Engineer: The target is phosphoribosylpyrophosphate synthetase from Bacteroidota, possibly a single domain of it.

Target sequence: MNNQYNTMVEAVEELKKRGFSQNMSVNEDGKLALTDGKTFPAEEVTLVEYHRFEGETNPSDSSIVYAVETTSGTKGTVVDSYGADGSETTSDFMNKVKQ

Starting nanobody, numbered sequentially along the chain: EVQLVESGGGLVQPGGSLRLSCAASGSIDYILYAAWYRQAPGKGRELVAGIRIGGRTNYADSVKGRFTISRDNAKNTLYLQMNSLRPEDTAVYYCAFLILSVELGEERLYWGQGTLVTVSS

In silico complex, binder last:
């Protein structure tokens, strides 16, 4: 499931068409957060797939998009920088969730 | 159809402080990177501070310890707290956002119009 898309925009677009429509992040408390402020602990989240992209220019040289689903059926994406510039909080969260 | 609006510039004494804000509006899914740049008269545009979507920050050596970049993801707003200002900080300050928008089909760098900061007695 890795690298089947050419660009991050393409990946996010196609993931949204596949039902992963919510824009999400991992907050400082280590929980998955929606833009409306609703949060989910890692125990309620499954990592369905992820896609890594090698960047060409500065701000987004390497990036990753995660497709996740909660036990309540909420599906969305989380985007982060990949590698040394990535969020330890997001990486730790994704290591805890079911795969 | 993304727009950035800077605010917070002005005239300030050496040693003073200012807080710049930059709010983004439009079709935004993710702000992958956000940064402040500045351009003094007769000079090229230089990076002042940047912040990546994961929260990692970087600063120009000339502003480390004096300036702090932060972002409010709920408001799509970027901030620059500038303390201990010096005359050499005088410049037009620009925000820049690398924005991913599915609606626009793009990952693109957007620039604000600039806000003037003058540090002078």
């Amino acid at each position: 499931m890795n690298n089947q898309y050419n660009t991050m925009v393409e990946a996010v677009e196609e993931l949204k068409k596949r039902g992963f429509s919510q824009n999400m992040s991992v907050n400082e408390d280590g929980k998955l957060a929606l833009t409306d402020g609703k949060t989910f602990p890692a125990e309620e989240v499954t990592l369905v797939e992820y896609h890594r992209f090698e960047g060409e220019t500065n701000p987004s040289d390497s990036s990753i998009v995660y497709a996740v689903e909660t036990t309540s059926g909420t599906k969305g994406t989380v985007v982060d920088s990949y590698g040394a510039d990535g969020s330890e909080t997001t990486s730790d969260f994704m290591n805890k969730v079911k795969q | 159809e993304v727009q950035l609006v800077e605010s917070g510039g002005g005239l300030v004494q050496p040693g003073g402080s200012l807080r710049l804000s930059c709010a983004a509006s439009g079709s935004i899914d993710y702000i992958l990177y956000a940064a402040w740049y500045r351009q003094a008269p007769g000079k090229g545009r230089e990076l002042v501070a940047g912040i990546r979507i994961g929260g990692r920050t970087n600063y120009a050596d000339s502003v480390k310890g004096r300036f702090t970049i932060s972002r409010d993801n709920a408001k799509n707003t970027l901030y620059l707290q500038m303390n201990s200002l010096r005359p050499e900080d005088t410049a037009v300050y620009y925000c820049a956002f690398l924005i991913l928008s599915v609606e626009l089909g793009e990952e693109r760098l957007y620039w604000g119009q600039g806000t003037l900061v003058t540090v002078s007695s």

Analyst: All structures and outcomes here are computed predictions, not measurements.

Engineer: What does R56K+V102R do to the nanobody?

Analyst: It gives a large predicted loss. In the template, our best design so far, CDR2's R56 forms a salt bridge with target D85, and CDR3's V102 rests against target helix residues V12, E13 and K16. The mutant has no reliable placement. Arginine may be too bulky and too positive beside K16, but either replacement could be responsible.

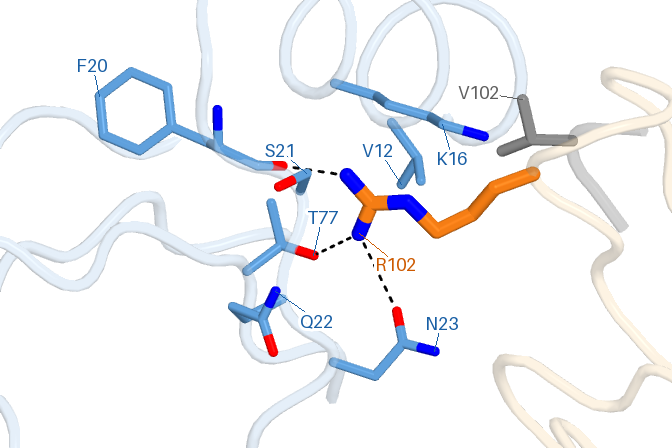
V102R near target V12, K16 and N23, with the old side chain gray, the new one orange and target residues blue. These views use one predicted model apiece and draw its polar contacts as dashes; only those that persist from model to model count as bonds in the text.

Engineer: What about D29K+R52Y?

Analyst: Predicted binding is sharply reduced. D29 in CDR1 pairs with target K16 and hydrogen-bonds to target N23, while R52 in CDR2 pairs with target D85. Neither new side chain can keep its predecessor's salt bridge, which may be why no convincing complex emerges.

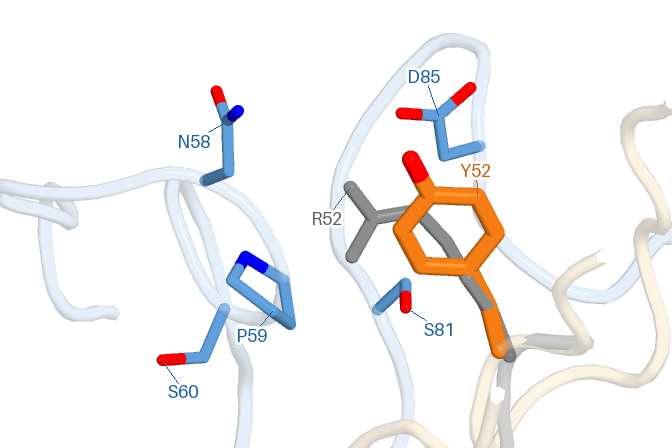
R52Y laid onto the template's pose, near target P59, S60 and D85.

Engineer: And L98D+S101R, both in CDR3?

Analyst: The predicted effect is strongly negative. L98 only grazes target P59 and S60, and S101 grazes target V9, so these contacts hardly explain why the mutant's position becomes uncertain. The new charges might disturb the loop's shape.

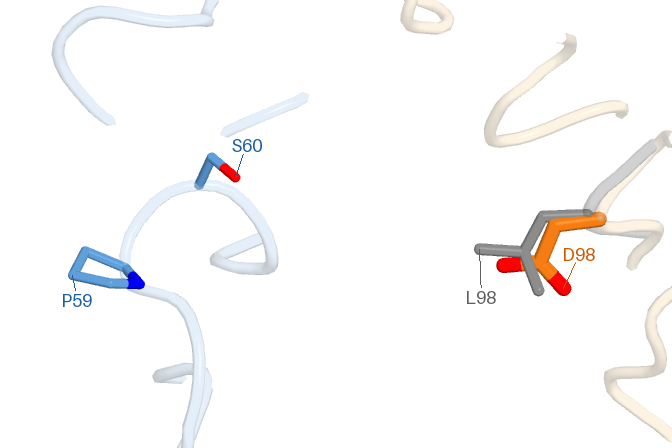
L98D beside target P59 and S60.

Engineer: How does L32S+R56K fare?

Analyst: It is computed to be very unfavorable, with no dependable binding mode. L32 in CDR1 lies lightly against target M8, S60 and V79, and serine would remove that hydrophobic bulk. Lysine keeps R56's charge but may not reproduce its hydrogen bond to the backbone of target A84. R56K has not appeared alone, so its share is unclear.

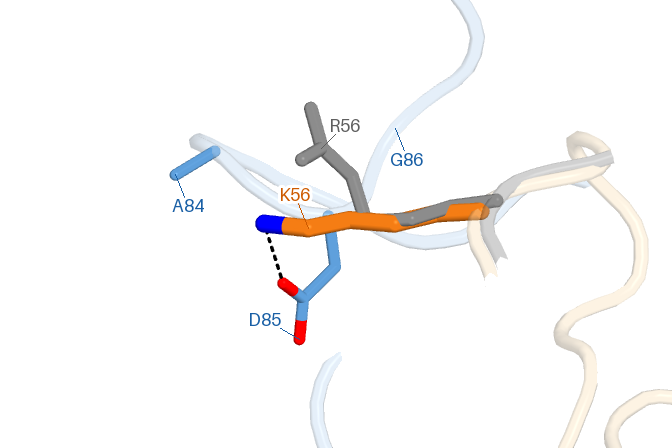
R56K beside target A84, D85 and G86.

Engineer: What happens with I53L+E107K?

Analyst: Predicted binding is essentially unchanged, and the template stays. I53 in CDR2 covers target strand residues V79 and D80, whereas leucine keeps only V79. In CDR3, position 107 trades faint contact with target M8 and V9 for faint contact with V9, S60 and D61. The binder's salt bridges to D85 and Y33's contact with P59 also disappear, so the contacts leave the even result unexplained.

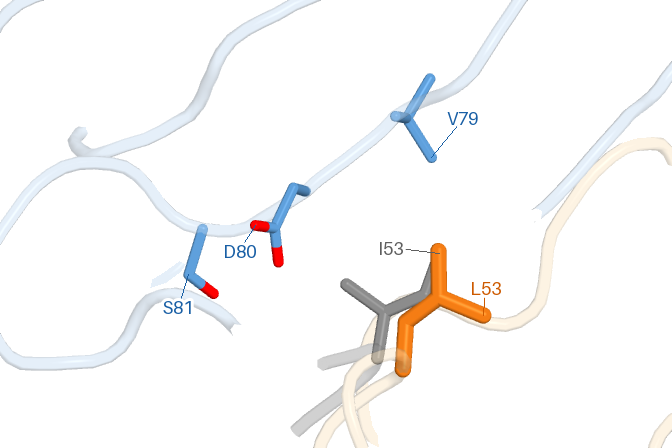
I53L beside target V79, D80 and S81.

Engineer: What if CDR3 takes S101I+V102I?

Analyst: That is predicted to impair binding severely, leaving no credible docked structure. S101 has little contact with the target, but V102 sits directly on its helix. Isoleucine adds just one carbon there, so either that fit is tight or the branched side chain at 101 upsets the loop.

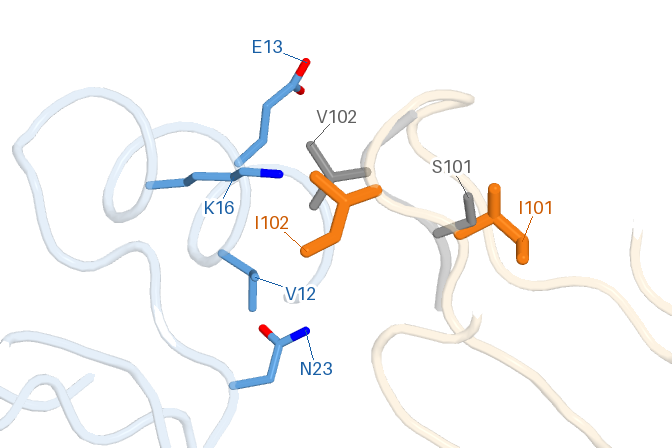
S101I+V102I near target V12, E13, K16 and N23.

Engineer: And R52H+L100S?

Analyst: The result is a large predicted loss, with the complex poorly defined. R52 reaches both D85 and the P59 backbone on the target, and a shorter, mostly neutral histidine is unlikely to do both. L100 in CDR3 covers the target's hydrophobic M8, V9 and V12, which serine would leave exposed. Both changes could contribute.

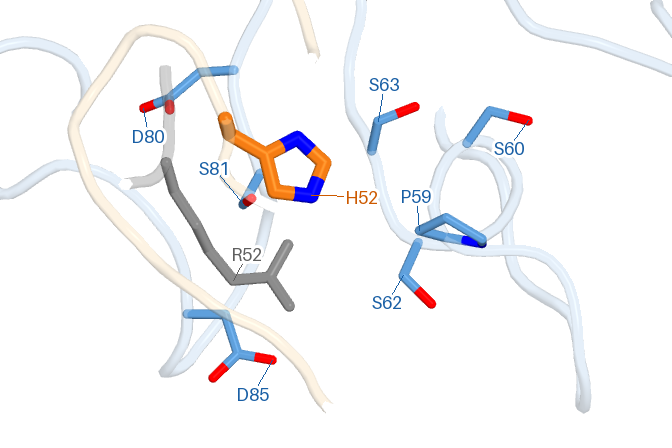
R52H near target P59, S60 and D85.

Engineer: How about V102Y+E107L?

Analyst: This pair is computed to be strongly unfavorable, and its orientation is unresolved. Tyrosine puts a large ring where valine meets target V12, E13 and K16, while leucine replaces an acid in slight contact with M8 and V9. Every larger residue tried at 102 accompanies a loss, suggesting limited room, although each comes with another replacement.

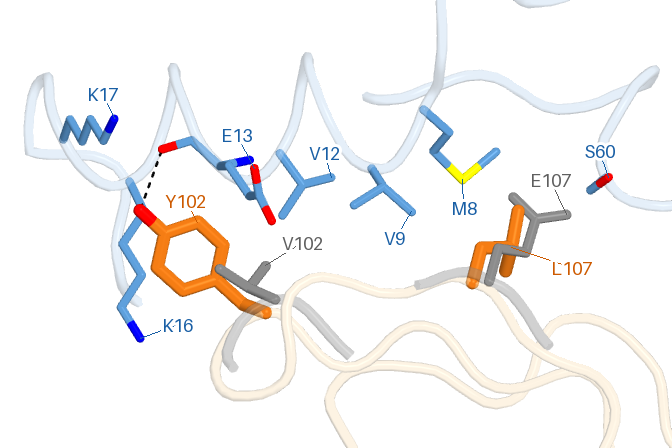
V102Y+E107L near target M8, V9, V12, E13 and K16.

Engineer: What does D29S+E107N do?

Analyst: Predicted binding is reduced. S29 gives up the salt bridge to target K16 and the hydrogen bond to N23, which it now only brushes. N107 stays in light contact with target M8 and V9. Elsewhere, the binder's I53 gains S81 while L100 loses V9. The missing charge pair is a plausible cause, though it is not isolated.

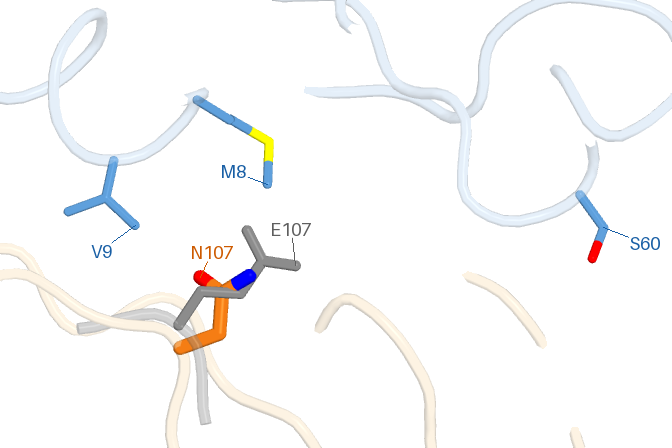
E107N near target M8, V9 and S60.

Engineer: What comes of L98Y+G105R?

Analyst: It brings a predicted gain and becomes the template. G105 in CDR3 merely skims target V9, but arginine reaches E13 on that helix and forms a salt bridge. Y98 makes no consistent contact here, where leucine lightly met P59 and S60. The binder's E107 also settles against M8 and V9, while R52 loses its packing with P59. The new charge pair is an appealing explanation, but tyrosine may help by supporting the loop.

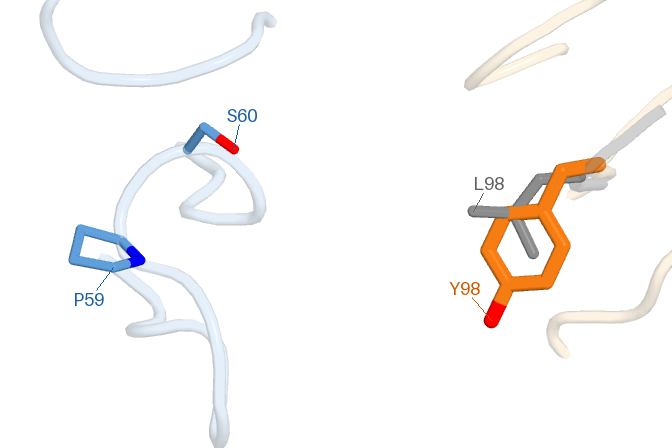
L98Y beside target P59 and S60.

Engineer: On that template, what about Y30F+L100E?

Analyst: Predicted binding falls steeply, and no trustworthy pose remains. Y30 in CDR1 lies against target N23 and V79 and hydrogen-bonds to T77 and the M24 and T77 backbones. Phenylalanine keeps the ring but lacks the hydroxyl. Glutamate at 100 would push a charge onto the hydrophobic M8, V9 and V12 patch. Either could be costly.

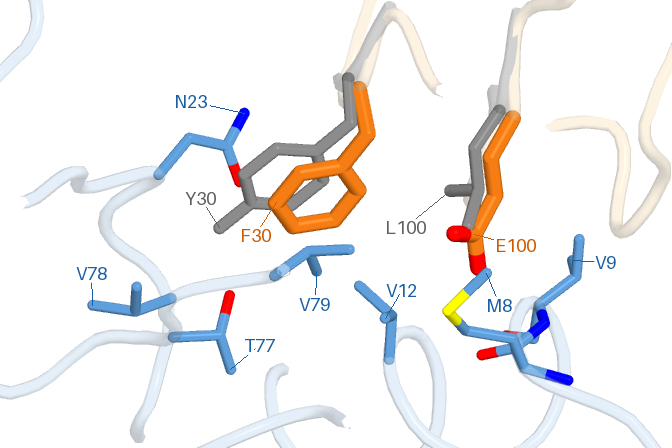
Y30F+L100E laid onto the template's pose, near target M8, V9, V12, N23, T77 and V79.

Engineer: And R56M+N58E in CDR2?

Analyst: This is predicted to improve binding, so both replacements carry forward. Methionine still leans on target D85, without arginine's salt bridge or hydrogen bond to A84. The binder's residue 58 has no persistent target contact before or after. R52 picks up a hydrogen bond to the P59 backbone, while L32 loses M8. These contacts do not clearly explain the gain, but they suggest that a salt bridge from 56 is dispensable.

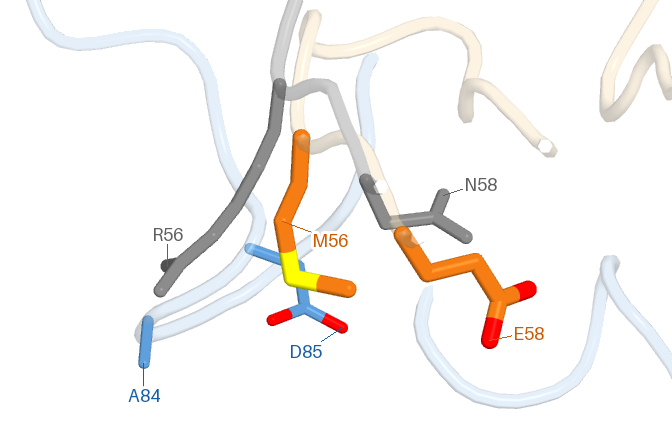
R56M beside target A84 and D85.

Engineer: What happens with M56R+L104R?

Analyst: Predicted binding is about the same, so the template keeps M56 and L104. Arginine at 56 recovers the salt bridge with target D85 and the hydrogen bond to A84. Position 104 in CDR3 makes no lasting contact as either residue, and the binder's D29 loses its packing with N23. Restoring a salt bridge brings no net benefit in this combination.

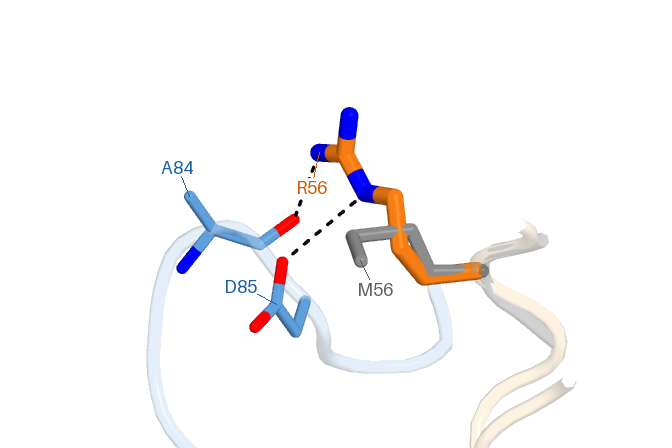
M56R beside target A84 and D85.

Engineer: And G54L+M56R?

Analyst: The predicted effect is heavily negative. G54 in CDR2 sits loosely by target D80, S81 and the loop from D85 to S87. Leucine presses against S87, and R56 now only brushes D85 and G86. The binder also loses I53's contact with D80, D29's packing with N23 and E107's hydrogen bond to M8. Since M56R is tolerated in the previous mutant, leucine is the likelier culprit, perhaps displacing the binder where glycine allows a close approach.

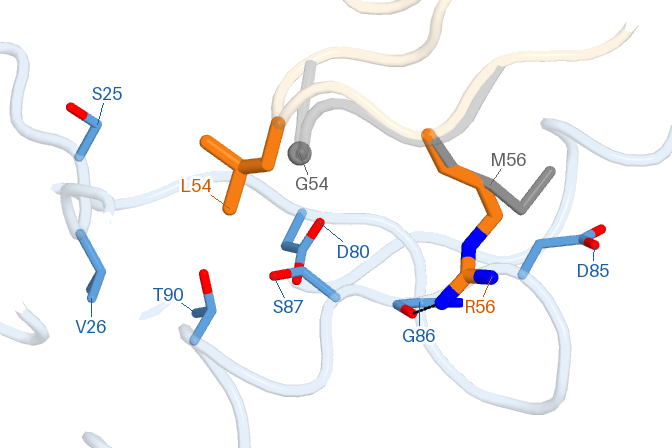
G54L+M56R near target D80, D85, G86 and S87, with the old binder laid onto the new pose.

Engineer: How does Y30Q+I53W do?

Analyst: It shows a large predicted loss and cannot be placed with confidence. Both template residues meet target V79 on the strand. Glutamine can hydrogen-bond but lacks Y30's flat ring, and tryptophan is far bulkier than either isoleucine or the tolerated leucine at 53. Lost packing and crowding are both plausible.

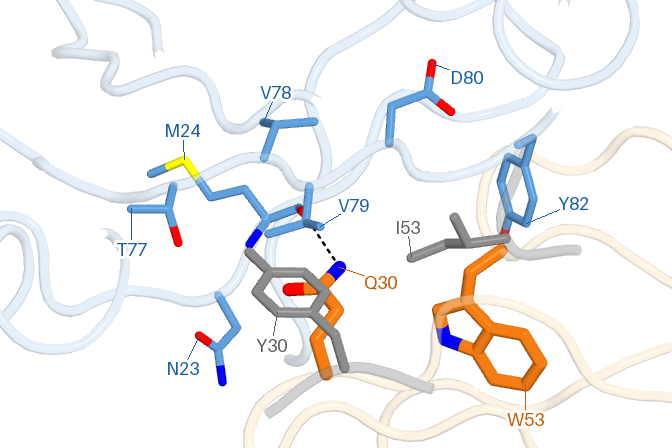
Y30Q+I53W near target N23, M24, T77, V79 and D80.

Engineer: What about L32F+Y33H in CDR1?

Analyst: That is computed to be unfavorable. L32 rests on target S60 in this template, and phenylalanine extends to M8, P59 and V79 as well. Histidine keeps Y33's contact with P59. However, the binder's E107 loses its hydrogen bond to the M8 backbone, so the extra bulk may come at a neighbor's expense.

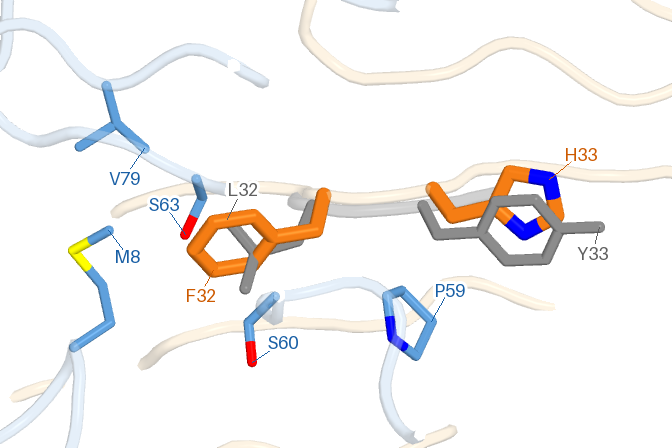
L32F+Y33H near target M8, P59, S60 and V79.

Engineer: And L32F+E106P?

Analyst: Again there is a predicted loss. F32 makes the same broad contacts, while proline in CDR3 drops E106's slight contact with target V9. The binder's R105 gains packing with V9, but hydrogen bonds vanish from R52 to the P59 backbone and from E107 to the M8 and V9 backbones. Both F32 mutants lose the M8 bond, hinting that the ring crowds this area, though proline may also reshape CDR3.

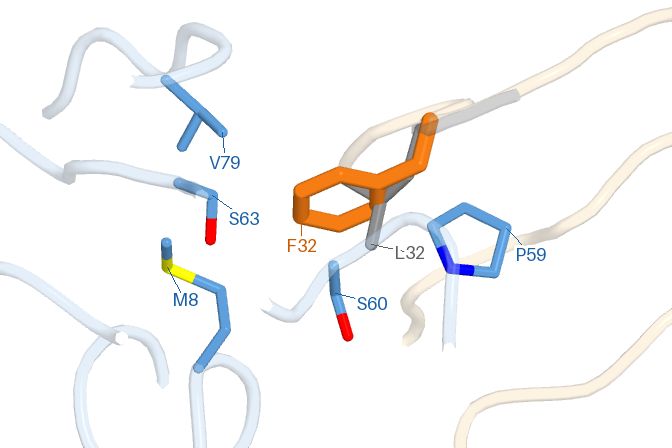
L32F near target M8, P59, S60 and V79.

Engineer: Which design comes out best overall?

Analyst: The one carrying R56M+N58E+L98Y+G105R. It shows a large predicted gain over the start, with a confidently modelled interface.

Final sequence: EVQLVESGGGLVQPGGSLRLSCAASGSIDYILYAAWYRQAPGKGRELVAGIRIGGMTEYADSVKGRFTISRDNAKNTLYLQMNSLRPEDTAVYYCAFYILSVELREERLYWGQGTLVTVSS

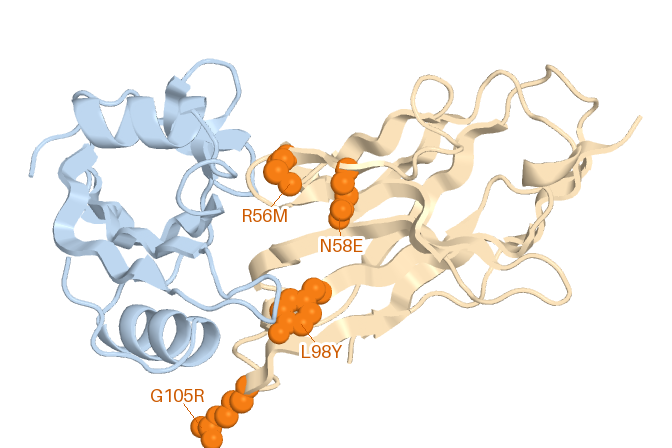
The whole final complex, with the target pale blue, the binder pale orange and side chains that differ from the start as orange spheres.

Engineer: What does this target want from a binder?

Analyst: Along the target helix, the predictions favor hydrophobic contact flanked by complementary charges. The binder's L100 covers M8, V9 and V12, a compact V102 fits beside it, R105 pairs with E13, and D29 pairs with K16. E107 hydrogen-bonds to S60 and the backbones of M8 and V9.

At the target strand, they favor Y30, with its ring against V79 and hydrogen bonds to T77 and M24, plus a medium-sized aliphatic residue at 53. At the target loops, R52 links D85 to the P59 backbone, Y33 and Y98 lie against P59 in the final model, and L32 meets S60. Glycine suits 54, while 56 accommodates methionine or arginine.

The predictions disfavor extra bulk at 32, 54 and 102, tryptophan at 53, polar residues at 100, and giving up D29, Y30 or R52. Since every mutant pairs two replacements, these preferences remain inferences, and added contacts alone do not ensure better predicted binding.